The target was a DUF3297 family protein from Herbaspirillum.

Target sequence: MNDTAQRPSFPDRLSVDPRSPHYVAAVFEFDVGIKLNGKEFNNVGEYCISEGWIKIPAGRALDRKGNPMMTKLKGQVEPFYR

Starting nanobody binder, numbered sequentially along its chain: QVQLQESGGGLVQAGGSLRLSCAASGSTSNIIYEGWYRQAPGKQRELLASIMDDGSTDYADSVKDRFTISRDNAKNTVYLQINSLKPEDTAVYYCNSLRLTRGNNVPAYWGQGTQVTVSS

Predicted starting complex, target first:
């Protein structure tokens, strides 16, 4: 069964937001993890490998439009499939 | 359980400088990120500068030549030196910190803000 499933290569930049140009639905058919500098982080909203960052929510803070405020953490990004 | 307190804001003439402070108290172990933001009336809160636990820094393009972030670990305090101030820098300035906890969760803490007003 899993032998017919093909996990796509991770893109250089990936967003969980379906409205983003960096959303890649095929990747999210699988359980995705994100490491930054060897440490795994929950709730990563977006990453970029070549620019070396992840974005995570700044707690429950929201901007004026109701979107989560995002914090950019710099480092070596490593996405992986569990 | 992290409390953040900003200070150092005030009224300053264009071309002037201020040094903002963000003092952290409480459970400050494993803070991995500290950032400075600002919010002008009617505008979104924007990131200005950040510093990671490894000491690396990042700046928004709009301020990178005028603002400097630094940290004094002994005082659990992060500073933002803001130079060559312009009227468009008028805003409430906030600091935040992110703490890495068990289970890979990253709670965020925010201060109440300090007002910076730049007159021409």
């Amino acid at each position: 069964m899993n032998d017919t499933a093909q996990r796509p290569s991770f893109p250089d930049r990936l967003s969980v937001d379906p409205r983003s140009p960096h959303y890649v639905a095929a990747v999210f058919e699988f359980d995705v993890g994100i490491k930054l500098n060897g440490k795994e982080f929950n709730n990563v909203g977006e990453y970029c490998i070549s620019e070396g960052w992840i974005k995570i929510p700044a707690g429950r803070a929201l901007d004026r439009k109701g979107n989560p405020m995002m914090t950019k953490l710099k480092g070596q990004v490593e996405p992986f499939y569990r | 359980q992290v409390q953040l307190q900003e200070s150092g804001g005030g009224l300053v003439q264009a071309g002037g400088s201020l040094r903002l402070s963000c003092a952290a108290s409480g459970s400050t172990s494993n803070i991995i990120y500290e950032g400075w933001y600002r919010q002008a009336p009617g505008k979104q809160r924007e990131l200005l500068a950040s510093i990671m636990d490894d000491g690396s820094t990042d700046y928004a393009d709009s301020v990178k030549d005028r603002f400097t972030i630094s940290r004094d670990n002994a005082k659990n305090t992060v500073y933002l030196q803001i130079n060559s101030l312009k009227p468009e820098d008028t805003a409430v300035y906030y600091c935040n910190s992110l703490r890495l906890t068990r289970g890979n969760n990253v709670p965020a803490y925010w201060g109440q803000g300090t007002q910076v007003t730049v007159s021409s």

All structures and changes in binding described here were predicted by computation, not measured.

Introduced into the binder's CDR2 loop, D58W gave a lower predicted affinity than the starting design. D58 had packed against target K74 and formed a salt bridge with it. Tryptophan is bulky and has no charge to pair with a lysine, which may be why the mutant could not be placed on the target with confidence. The starting design remained the running best.

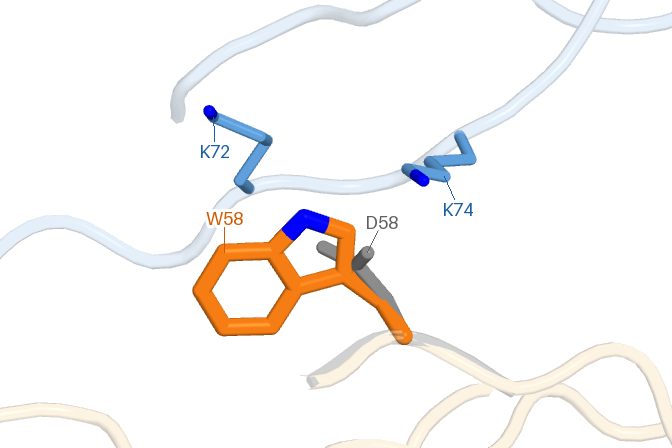
D58W laid onto the earlier design's pose, with the old side chain in gray, the new one in orange, and target K72 and K74 in blue. Each close-up shows one of several predicted models, with close polar atoms joined by dashes; the text counts only contacts that most of the models share.

The Y33R mutant, altered in CDR1, was predicted to associate less readily than the running best. Y33 had rested on T71 and L73 in a target strand, whereas the arginine mutant had no reliable pose. A flexible, charged side chain was probably a poor substitute for an aromatic ring on this largely nonpolar patch. The swap was dropped.

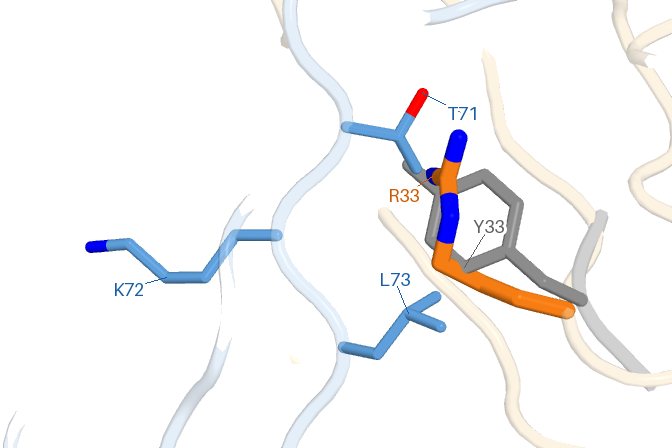
Y33R superimposed on the earlier pose, beside target T71, K72 and L73.

The affinity of Y33D+V106Y was estimated to be lower than that of the running best, and neither swap was kept. Binder Y33 had covered target T71 and L73, while V106 in CDR3 had lain against target F41 and I56. The mutant's placement was uncertain. Either a charge on the first patch or a large ring on the second could have been responsible.

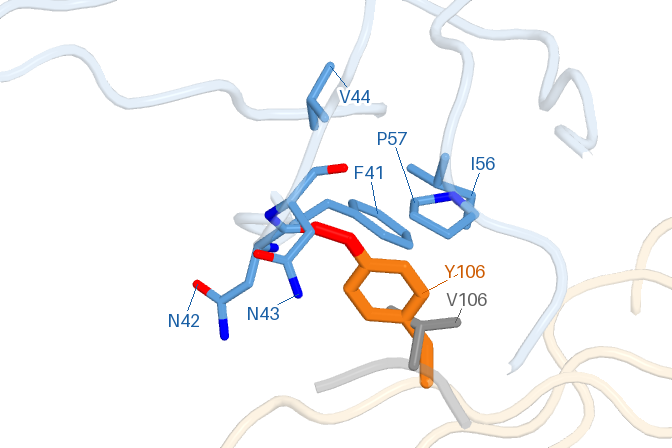
V106Y among target F41, N42, N43, V44, I56 and P57.

In mutant Y33K+V106Q, predicted target binding was diminished. The same two hydrophobic contact residues gave way to a charged and a polar side chain, and no dependable model of the complex emerged. Poorer packing against target L73, F41 and I56 was a plausible cause, although the swaps' effects could not be separated. Both were discarded.

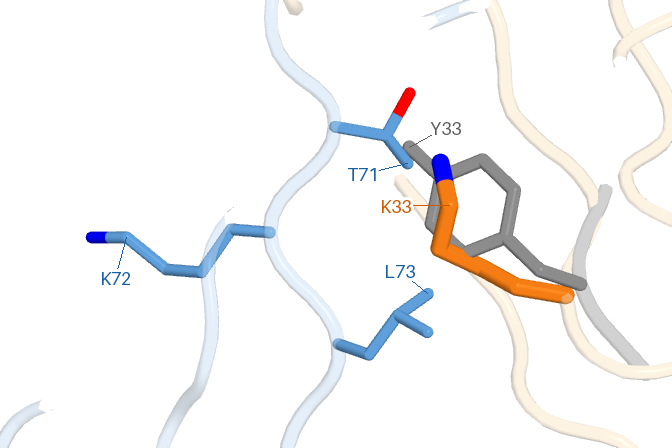
Y33K overlaid on the earlier pose, with target T71, K72 and L73.

Placed in CDR2, S56V improved the computed affinity, and this mutant became the running best. S56 had made no consistent contact with the target, and the valine only grazed target K74. Nearby, binder D58 moved its salt bridge from target K74 to K72. Valine may have suited the aliphatic stem of the lysine, but so light a contact did not fully explain the gain.

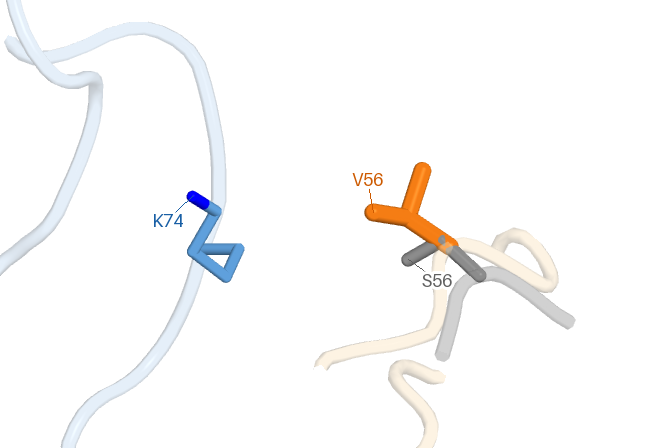
S56V next to target K74.

The CDR3 mutant G103S+N104S was expected to associate more readily than the running best, and both swaps were carried forward. Position 103 kept its backbone hydrogen bond to target N42. Like the asparagine before it, S104 packed against target E40 and F41 and made a backbone-to-backbone hydrogen bond with N42, but it also bonded to the backbone of E40. Its short hydroxyl side chain may have fastened the two loops together, although S103 could also have contributed.

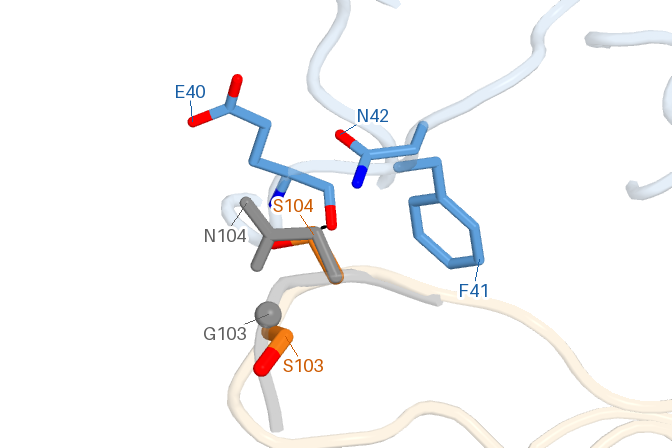
G103S+N104S alongside target E40, F41 and N42.

For N105S, also in CDR3, the estimated affinity fell below that of the running best. N105 had hydrogen-bonded to target N42, which the serine merely brushed. The shorter side chain probably lacked the reach to keep that bond, and the swap was set aside.

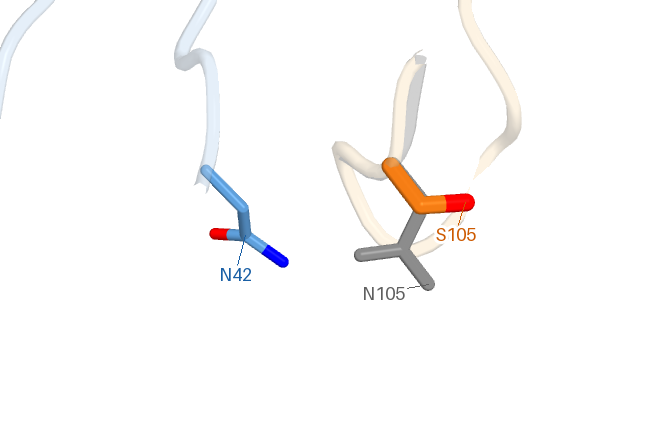
N105S beside target N42.

Mutant S104G showed greatly diminished binding in the prediction and was not retained. Glycine removed the side chain that had bonded to the backbone of target E40 and nestled against E40 and F41, and the binder could no longer be positioned reliably. Because glycine also frees the backbone, it may have loosened the pairing of CDR3 with target N42.

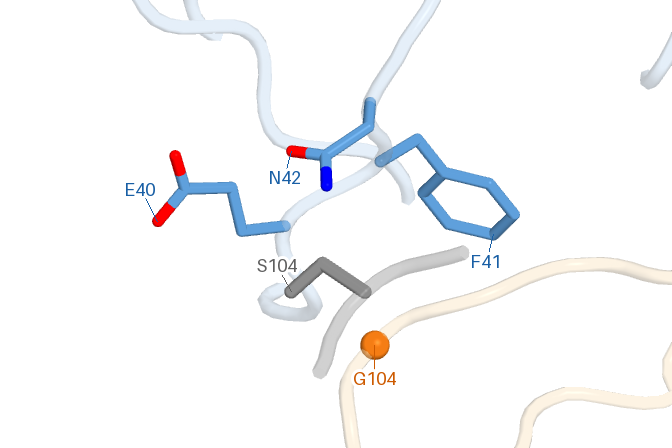
S104G laid onto the earlier pose, near target E40, F41 and N42.

Introduced at the same position, S104Y compromised the modelled affinity, so serine stayed. Tyrosine preserved the packing on target E40 and F41 and the backbone pairing with N42, but not the hydrogen bond to E40. Elsewhere, binder Y37 lost contact with target M69, and binder L98 with target L73. The large ring may have shifted the binder as well as costing it a polar contact.

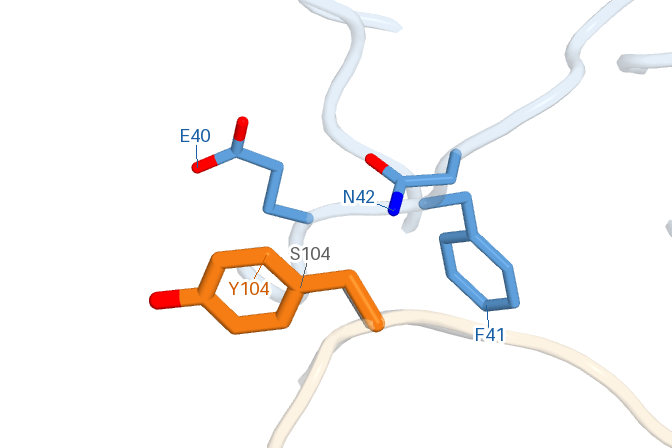
S104Y with target E40, F41 and N42.

With N105D+P107L in CDR3, the binder was predicted to associate more readily, and it became the running best. D105 hydrogen-bonded to target N42 as asparagine had, and neither proline nor leucine at 107 made lasting contact with the target. Binder L98 ceased to touch target L73. These contacts did not explain the gain; a stronger hydrogen bond from the carboxylate and a loop relieved of proline's constraint were both possible.

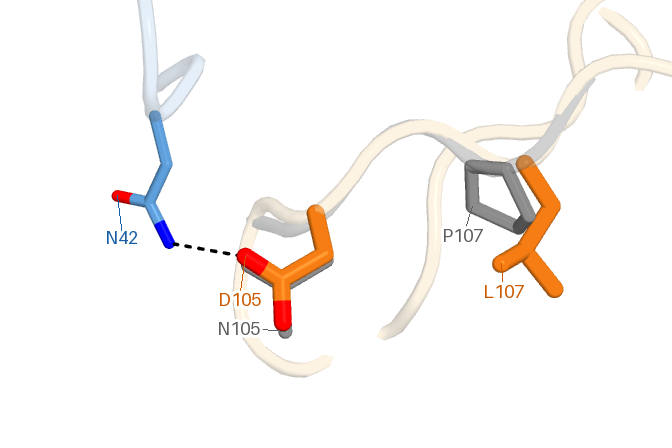
N105D+P107L shown with target N42.

The affinity of S104G+D105N was estimated to be far lower than that of the running best, and the pair was rejected. Binder S104 and D105 had together held the target loop from E40 to N42, but the mutant yielded no trustworthy pose. Since S104G alone had caused a similarly large drop, glycine was the likelier culprit, leaving the effect of restoring asparagine unresolved.

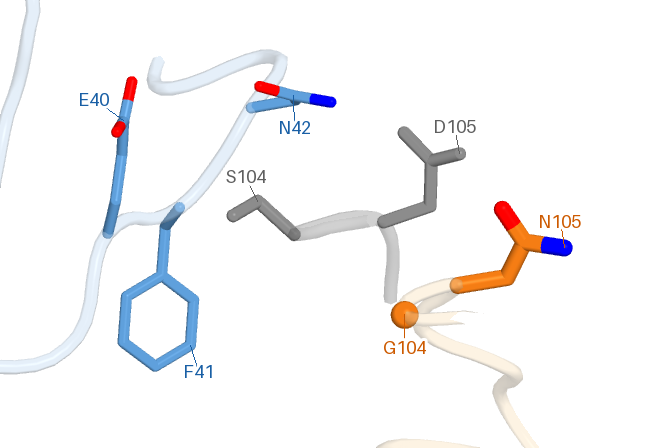
S104G+D105N superimposed on the earlier pose, with target E40, F41 and N42.

In mutant Y33W, computed target binding was enhanced, and the swap joined the running best. In the preceding design, Y33 had packed against target T71 and L73 and hydrogen-bonded to T71. Tryptophan kept the packing and bonded instead to the backbone of target K72. Its indole offered a broad aromatic face and an NH donor, which apparently suited this strand. Binder V56 also settled against target K74, although binder Y37, R45 and M52 lost contacts with target T71, M69 and K74, respectively.

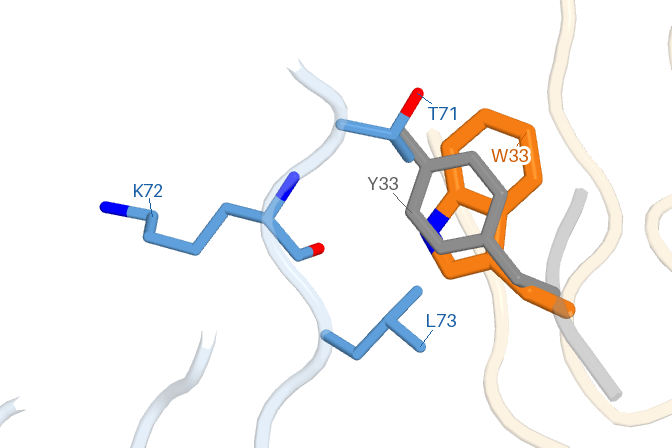
Y33W beside target T71, K72 and L73.

Introduced into CDR2, D53L severely compromised the predicted affinity and was not adopted. D53 had formed a salt bridge with target K39, whereas leucine found no stable partner. Binder W33 also lost its bond to target K72, and binder V56 its packing on K74, although binder Y37 regained contact with target M69. The charge pair therefore seemed to help hold neighboring parts of the interface in place.

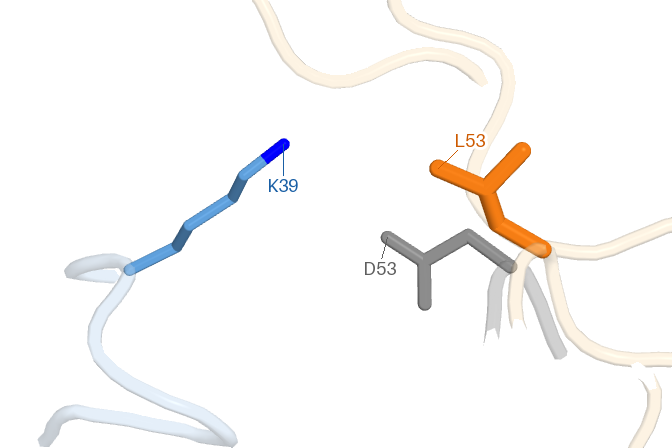
D53L near target K39.

The E34T+R99Q mutant, altered in CDR1 and CDR3, was expected to associate about as readily as the running best. Neither position engaged the target steadily before or after the swaps, which probably explained why removing these opposite charges together mattered little. The running best was left unchanged.

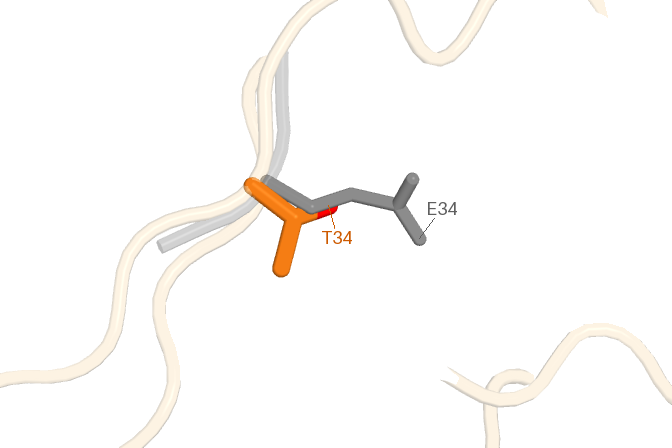
E34T, with no target residue close enough to be drawn.

For L98M in CDR3, affinity was estimated to be far below that of the running best, so leucine was kept. L98 had leaned on target T71, and with methionine the binder's position became uncertain. Although both residues are hydrophobic, the site may have depended on leucine's branched shape, which the longer, more flexible methionine could not reproduce.

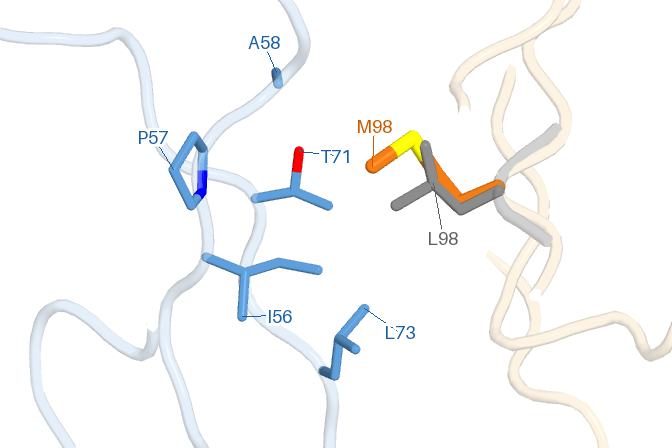
L98M overlaid on the earlier pose, among target I56, P57, A58, T71 and L73.

When S104Y was made in the binder now carrying W33, D105 and L107, predicted target binding was greatly diminished. Serine had bonded to the backbone of target E40 and packed against E40 and F41; this time, tyrosine left no convincing pose. The later design may have had less room to adjust around a large ring. The swap was dropped.

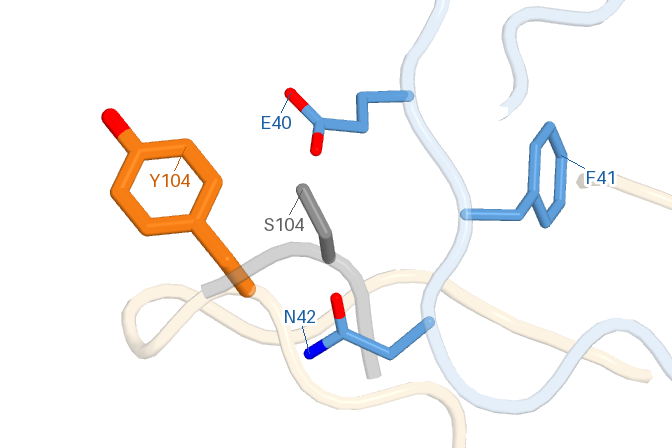
S104Y laid onto the earlier pose, beside target E40, F41 and N42.

The best design overall carried Y33W+S56V+G103S+N104S+N105D+P107L. Its interface was modelled with confidence, and it was predicted to bind far better than the starting nanobody.

Final sequence: QVQLQESGGGLVQAGGSLRLSCAASGSTSNIIWEGWYRQAPGKQRELLASIMDDGVTDYADSVKDRFTISRDNAKNTVYLQINSLKPEDTAVYYCNSLRLTRSSDVLAYWGQGTQVTVSS

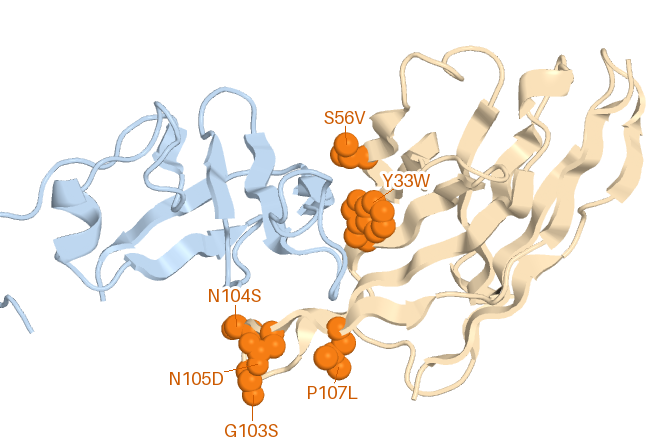
The whole final complex, with the target in pale blue, the binder in pale orange, and side chains that differ from the start as orange spheres.

Taken together, the predictions favored a binder that engaged both the target strand from T71 to K74 and the stretch of loop from K39 to N42. Along the strand, they favored an aromatic residue at binder position 33, preferably tryptophan, with leucine at 98, valine at 56 and aspartate at 58, which paired with target K74 again in the final model. Along the loop, they favored aspartate at 53 opposite target K39, a small hydrogen-bonding serine at 104, and a side chain at 105 long enough to bond to target N42. Binder I32, L100 and V106 supplied hydrophobic cover for target F41, and binder M52 for target L73, although none was tested alone. Likewise, S103, D105 and L107 were favored only as members of paired swaps. The changes to avoid, according to the predictions, were a charge at 33, glycine or tyrosine at 104, serine at 105, methionine at 98, and hydrophobic replacements for the aspartates that faced the target's lysines.